The target was a FeoA family protein from Planctomycetaceae: MNASLNDLRPGESAVITEIEGTDAISVRLMELGLFEGETIAMRGAAPLGDPREFLIGGTRVSLRRNESARVQIRRDA

The starting binder was an antibody Fv: VH: QVQLQESGPGLVKPSETLSLTCAVSGHSIRSRYYWGWIRQPPGRGLEWIGSINHSGSTDTNPSLKSRATISVDTSKNQFSLKLNSVTAADTAVYYCARDKRNLFHLDYWGQGTLVTVSS VL: DIQLTQSPSFLSASVGDRVTIICRASQGELILIAWYQQKPGKAPKLLIYANRRLRSGVPSRFSGSGSGTEFTLTISSLQPEDFATYYCQQFYNGRYTFGQGTKVEIK

The two are predicted to dock like this:
């Protein structure tokens, strides 16, 4: 299996390879700008460790672990 | 590039079975995508019939579920549609398409084949 | 099932006009719209997906917007090759549905 966005550590970047599922979570991820081929960077986490903040296309987005688990990545980009 | 091509009889008699095959080239049908059938009666809008993936998992338009069967043959890189008990209302151009449902759309379409239901 | 209704069903316009086509969904929760262009005798061609993302190779005069239950396709300056029928489409719970289409004809 490919790595998910949950595996990205602060300061790391990756390329999105797939958004899993076709439900409300998947729709929301796409409304936030997450798409195959986009570069996403991990910024940090809230004090309780969730949600986590990411940067995509110059925009900051906050995702919970059950949301970012849907996002498959490849780090070599 | 991904190409899809429909084939099958262009004339079908009422009450018989409409049978079509879509050949996929430039891309493996074993991919994570679905493969769909869409039809368009002459001068009318688009109606999705159903989609299938390489493992045989299918979704079918409820309005056609009792009559439509979609199947896949991964060894031939093809998928097929059978529509039973046809009437004149089933006269349409039939398209096959790659169903990129993870992005909520159909991105590659065949050129379409007209099937006429007439006695 | 989610029903999509397009307006207008028919539109007459001149080259250079700004054209707007509306797609309304029967339910408004978390709908992503794709837009297709279809010329006579041809298969539909994907223009826009996820409400506003332009497919690679589609001219920038095409744009999409909207959320909730109302979505729009806009052609900022209509070109001769843009006379066609346009369809909106959604995917929900394993099912695709299309709007009834909007035919754009030369005035």

The site on the target combined helical residues (A24, S26, V27, M30, E31), strand residues (T17 to I19, E38) and loops (E20 to T22, G33 to E36), setting a hydrophobic patch among acidic side chains. At the start, heavy-chain CDR-H3 lay against target T22, V27 and M30, while the light chain covered T22, V27, M30 and F35. Salt bridges joined heavy-chain R32 to target E18 and light-chain R53 to target E38. Numbering runs sequentially along each chain.

All structures and outcomes here came from computer prediction, not from laboratory measurement. Each step modified the reference, the best design so far, and was judged against it.

The first step paired heavy-chain N102->G with light-chain F91->N, and the predicted effect was strongly negative. In CDR-H3, N102 had grazed target E18, I19, G21, T22 and M30, while F91 in CDR-L3 had rested on target T22. The variant could not be placed reliably, perhaps because glycine loosened the loop or asparagine offered too little nonpolar surface.

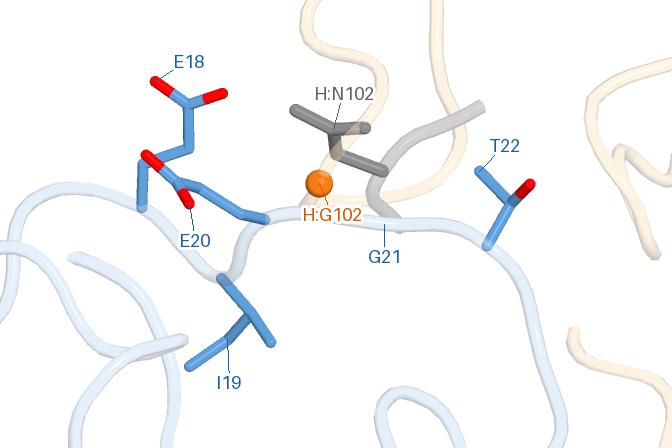
Heavy-chain N102->G beside target E18 to T22, with the old side chain gray, the new one orange and target residues blue. These views use one predicted model apiece and draw its polar contacts as dashes; the description keeps to bonds found in a majority of the models.

Light-chain L30->G and F91->W together left the score essentially unchanged. Glycine in CDR-L1 only brushed target V27, where leucine had packed, and tryptophan made scant contact with target T22. Heavy-chain R32 also lost its salt bridge to target E18. The thinner contacts did not explain the even result, and the reference stayed.

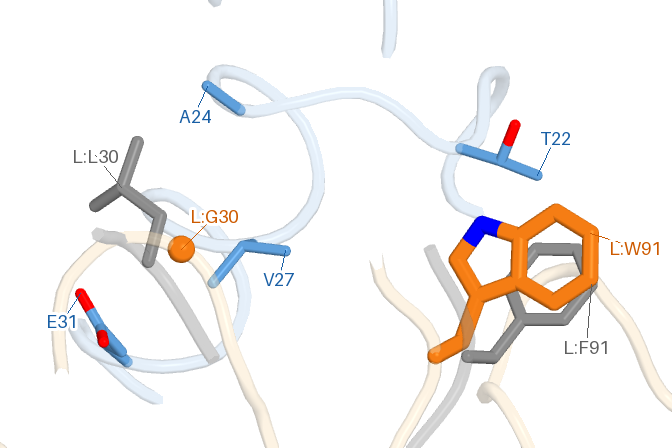
Light-chain L30->G and F91->W with target T22, A24, V27 and E31.

Light-chain L30->N with Y96->P was inferior by the score. L30 had leaned on target V27, whereas Y96 in CDR-L3 had no consistent target contact. The binding mode became uncertain, possibly because an amide suited valine poorly or proline distorted the loop.

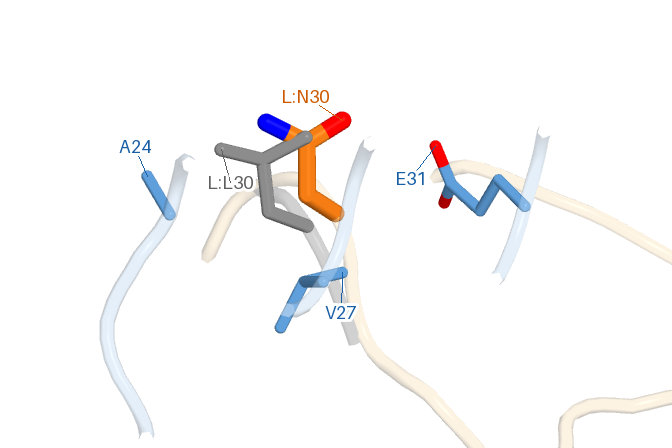
Light-chain L30->N near target A24, V27 and E31.

Heavy-chain F104->R and light-chain G94->Y came next, with a negative predicted effect. F104 had spanned target T22, V27 and M30, while G94 had made no lasting contact. No dependable pose emerged. A charged group was plausibly a poor replacement for a ring on this largely nonpolar surface.

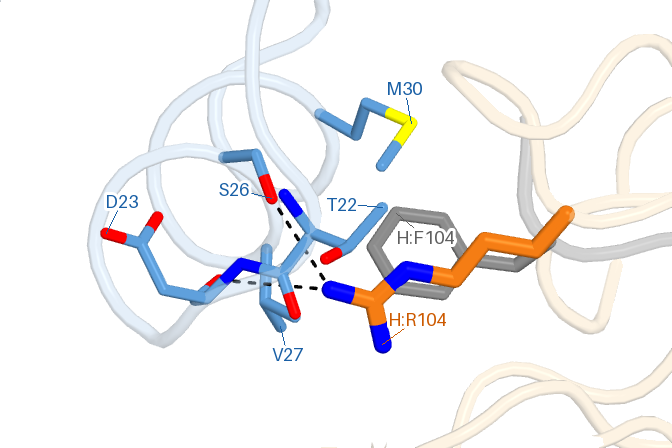
Heavy-chain F104->R with target T22, D23, S26, V27 and M30.

Combining heavy-chain R101->S with light-chain F91->S gave a design far inferior by the score. Both original side chains had pressed against target T22. Two short serines probably could not cover that threonine, although the pose was too uncertain to show it.

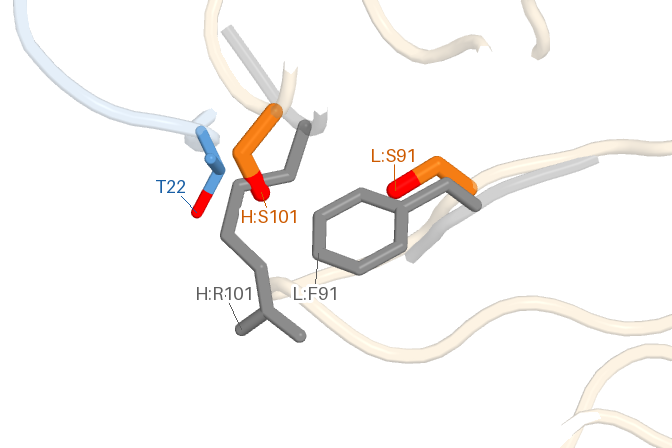
Heavy-chain R101->S and light-chain F91->S around target T22.

With light-chain Y49->M and R52->N, the predicted effect was strongly positive. Framework position 49 still packed against target F35, now through a flexible methionine, and position 52 in CDR-L2 gave up a marginal contact with target E31. Light-chain R53 gained packing on target E38, and heavy-chain L103 shifted from target M30 to E36. The interface may have settled differently around target F35, but neither substitution could be credited alone. Both entered the new reference.

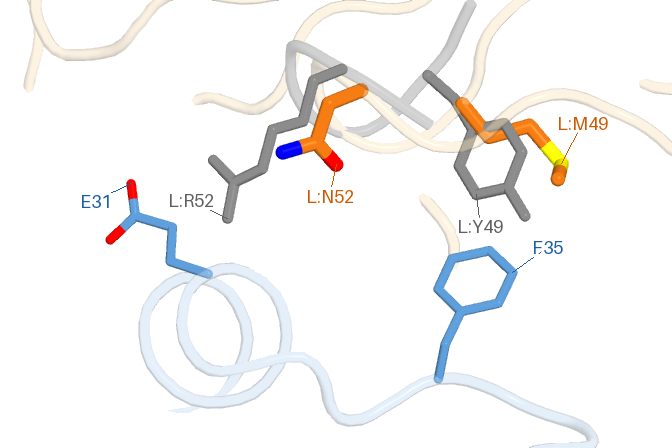
Light-chain Y49->M and R52->N with target E31 and F35.

Light-chain L30->M plus R53->S proved far inferior by the score. L30 had by now been resting on target A24, and R53 had both packed against target F35 and E38 and paired with the charge of E38. Serine could hardly do either job, which may explain why the variant found no convincing position.

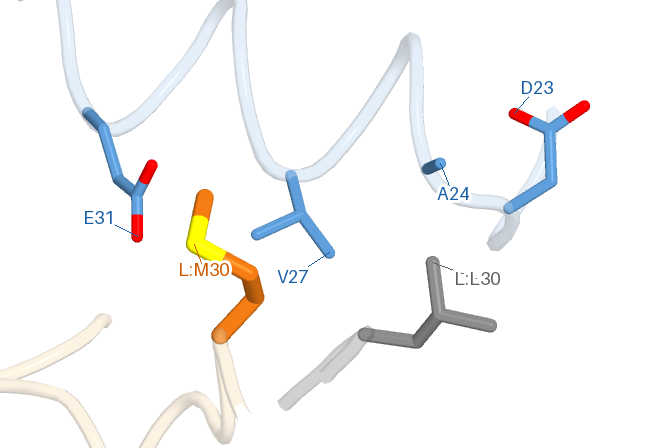
Light-chain L30->M, laid onto the earlier design's pose, with target D23, A24, V27 and E31.

For heavy-chain N102->S with light-chain L30->N, the predicted effect was sharply negative. In the reference, N102 hydrogen-bonded to the backbone of target I19; the shorter serine merely skimmed target E18, I19 and M30. Light-chain N30 packed on target A24 and V27, but light-chain R53 lost its packing on target E38. The missing backbone bond was a plausible cause.

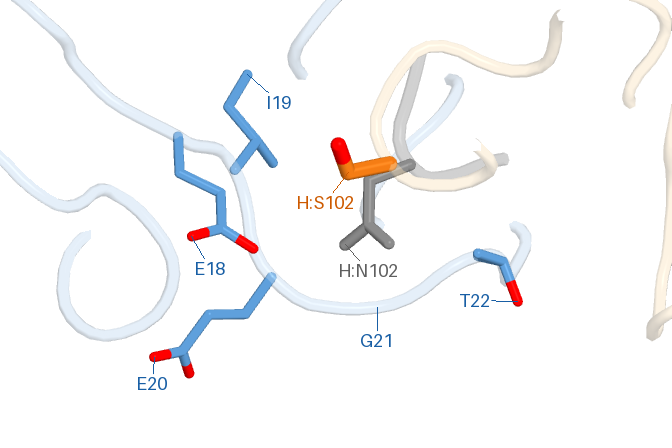
Heavy-chain N102->S beside target E18 to T22.

Heavy-chain N102->D and light-chain I31->L made the design markedly inferior by the score. I31 had only grazed target V27, while N102 had held the backbone of target I19. Aspartate kept asparagine's shape but lacked its donor group and would bring negative charge near the target's glutamates, a possible reason why no reliable pose remained.

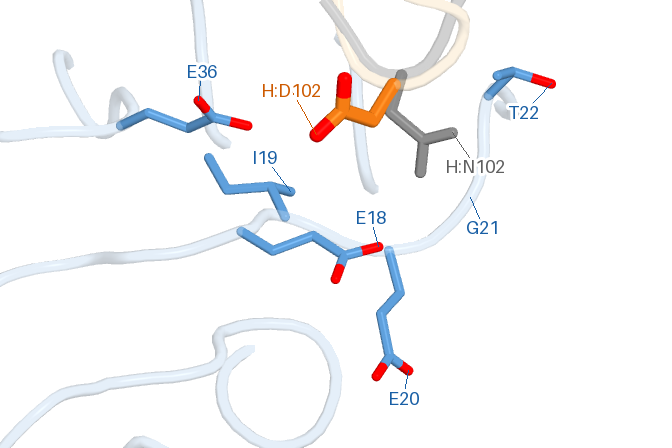
Heavy-chain N102->D, laid onto the earlier design's pose, with target E18 to T22 and E36.

The step joining heavy-chain N102->L to light-chain M49->L also had a large negative predicted effect. A leucine side chain could not reproduce the hydrogen bond to target I19, and at position 49 its branching may have fitted target F35 less well than methionine. The uncertain structure could confirm neither idea.

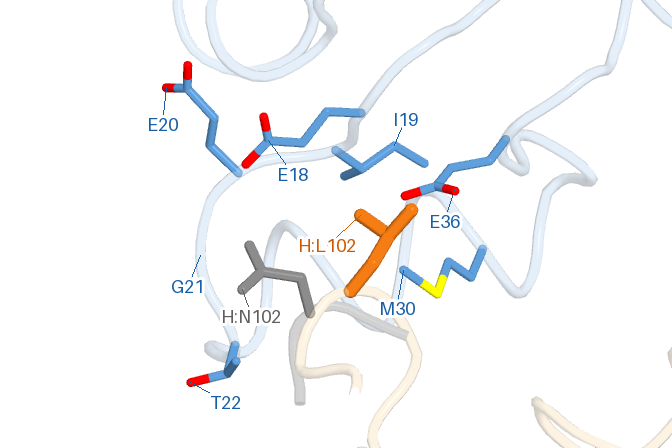
Heavy-chain N102->L, laid onto the earlier design's pose, with target E18 to T22, M30 and E36.

Heavy-chain R32->S with L103->F was superior by the score. Serine in CDR-H1 surrendered the arginine's salt bridges to target E18 and E36. Phenylalanine, however, kept the leucine's contacts with target F35 and E36 and extended to E18, I19 and M30, while heavy-chain N102 gained packing on target E18. The broader burial seemed to outweigh the lost charge pairs, though the substitutions were not tested separately. This design became the reference.

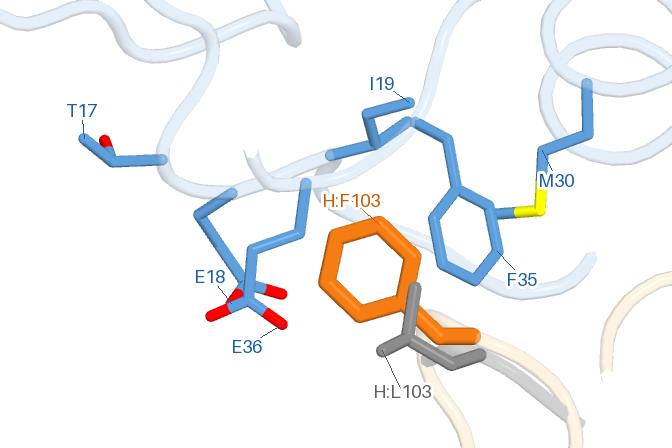
Heavy-chain L103->F with target T17, E18, I19, M30, F35 and E36.

Heavy-chain F104->T together with light-chain A50->F was much inferior by the score. F104 had covered target T22, S26, V27 and M30, and the small A50 had sat against target F35. Threonine may have left a gap and the added ring may have crowded target F35, but the variant's placement was unresolved.

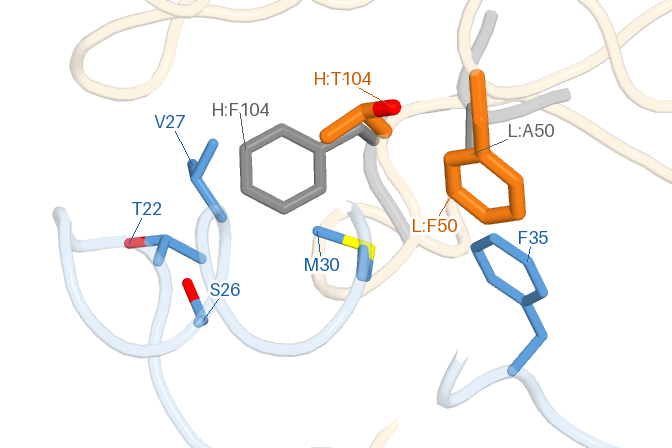
Heavy-chain F104->T and light-chain A50->F with target T22, S26, V27, M30 and F35.

Heavy-chain N102->H and F103->I had a strongly negative predicted effect. Histidine preserved the asparagine's packing and hydrogen bond with target E18, but not the bond to the backbone of target I19. Isoleucine reached only target M30 and F35, and light-chain R53 stopped packing on target E38. The loop appeared to have lost much of its hold on the target's strand.

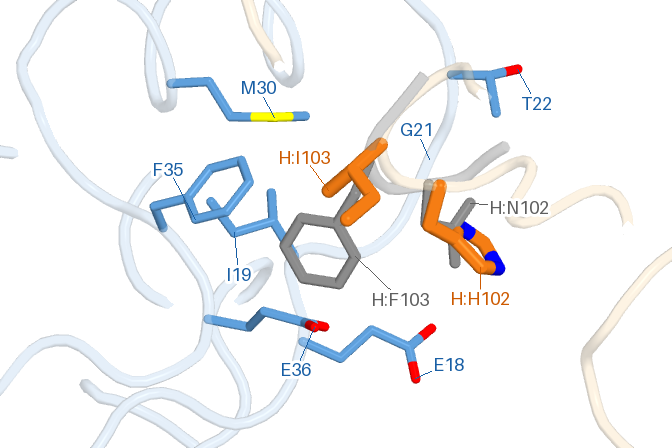
Heavy-chain N102->H and F103->I with target E18, I19, G21, T22, M30, F35 and E36.

Pairing heavy-chain F103->I with light-chain L30->I was likewise far inferior by the score. Heavy-chain I103 retained only target F35 and E36, and light-chain I30 kept target V27 but lost A24. Heavy-chain N102 let go of target E18, and light-chain R53 again lost packing on target E38. Both designs carrying I103 suggested that isoleucine was too small to span this surface.

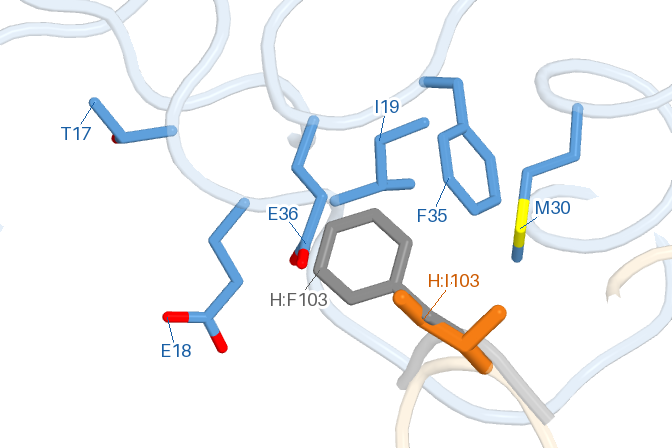
Heavy-chain F103->I with target T17, E18, I19, M30, F35 and E36.

When light-chain M49->Y was combined with R55->H, the predicted effect was heavily negative. M49 had packed on target F35, R55 had made no persistent contact, and the variant had no well-defined pose. Restoring the original tyrosine thus hinted that methionine mattered, though an indirect role for R55 remained possible.

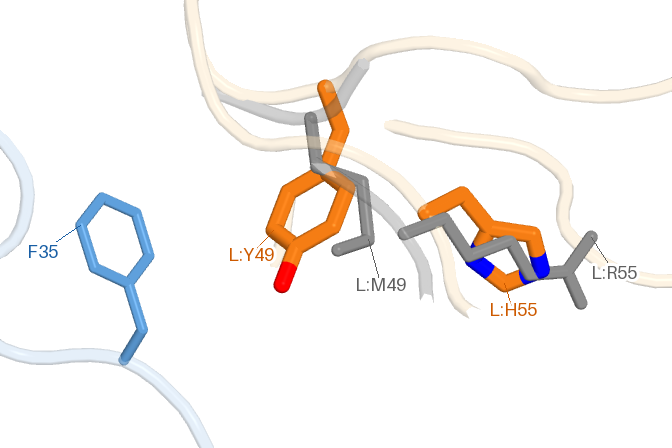
Light-chain M49->Y beside target F35.

Heavy-chain F103->W with light-chain L32->M came out about level by the score. Tryptophan kept the phenylalanine's contacts and added a hydrogen bond to target E18, while methionine lay on target V27 and M30 as leucine had. Light-chain L30 lost its packing on target V27. Gain and loss may have cancelled, and the reference was retained.

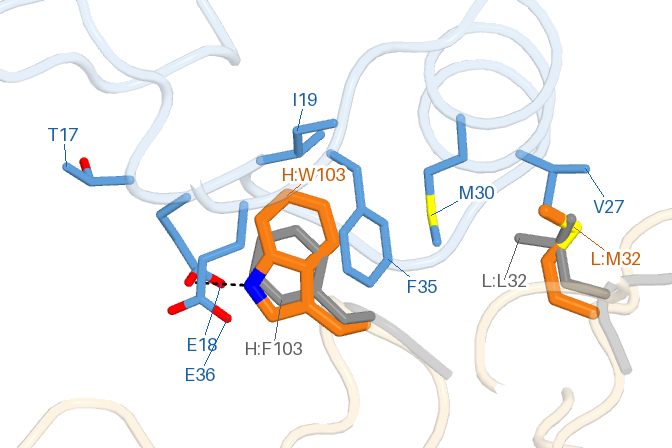
Heavy-chain F103->W and light-chain L32->M with target T17, E18, I19, V27, M30, F35 and E36.

The best design overall carried heavy-chain R32->S and L103->F with light-chain Y49->M and R52->N. It was far superior to the start by the score, and its interface was predicted with confidence: VH: QVQLQESGPGLVKPSETLSLTCAVSGHSIRSSYYWGWIRQPPGRGLEWIGSINHSGSTDTNPSLKSRATISVDTSKNQFSLKLNSVTAADTAVYYCARDKRNFFHLDYWGQGTLVTVSS VL: DIQLTQSPSFLSASVGDRVTIICRASQGELILIAWYQQKPGKAPKLLIMANNRLRSGVPSRFSGSGSGTEFTLTISSLQPEDFATYYCQQFYNGRYTFGQGTKVEIK

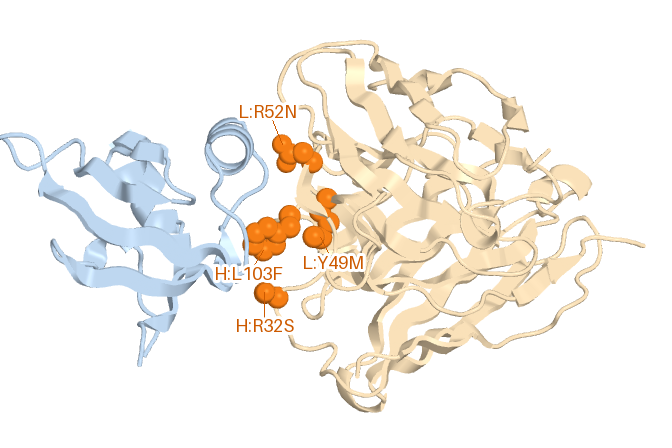
The whole final complex, with the target pale blue, the binder pale orange and the side chains that differ from the start as orange spheres.

Because substitutions always came in pairs, the lessons for single positions were inferences. The predictions favored an interface centered on heavy-chain CDR-H3: asparagine at 102 to hydrogen-bond with target E18 and the I19 backbone, a large aromatic at 103 to bridge target I19, M30 and F35, and phenylalanine at 104 to cover target T22 and the helix. Beside them, heavy-chain R101 rested on target T22 and heavy-chain K100 formed a salt bridge with target E36, whereas the charge pairs of heavy-chain R32 appeared dispensable.

On the light chain, the predictions favored methionine at 49 and a small residue at 50 against target F35, and arginine at 53 to pair with target E38 and hydrogen-bond to the target G33 backbone. Leucine or methionine suited position 32 over target V27 and M30, and an aromatic suited 91 near target T22. Light-chain position 30 was less clear, since glycine was tolerated in one pairing. They argued against replacing heavy-chain N102, shrinking the CDR-H3 aromatics, putting charge on the hydrophobic patch, or crowding target F35.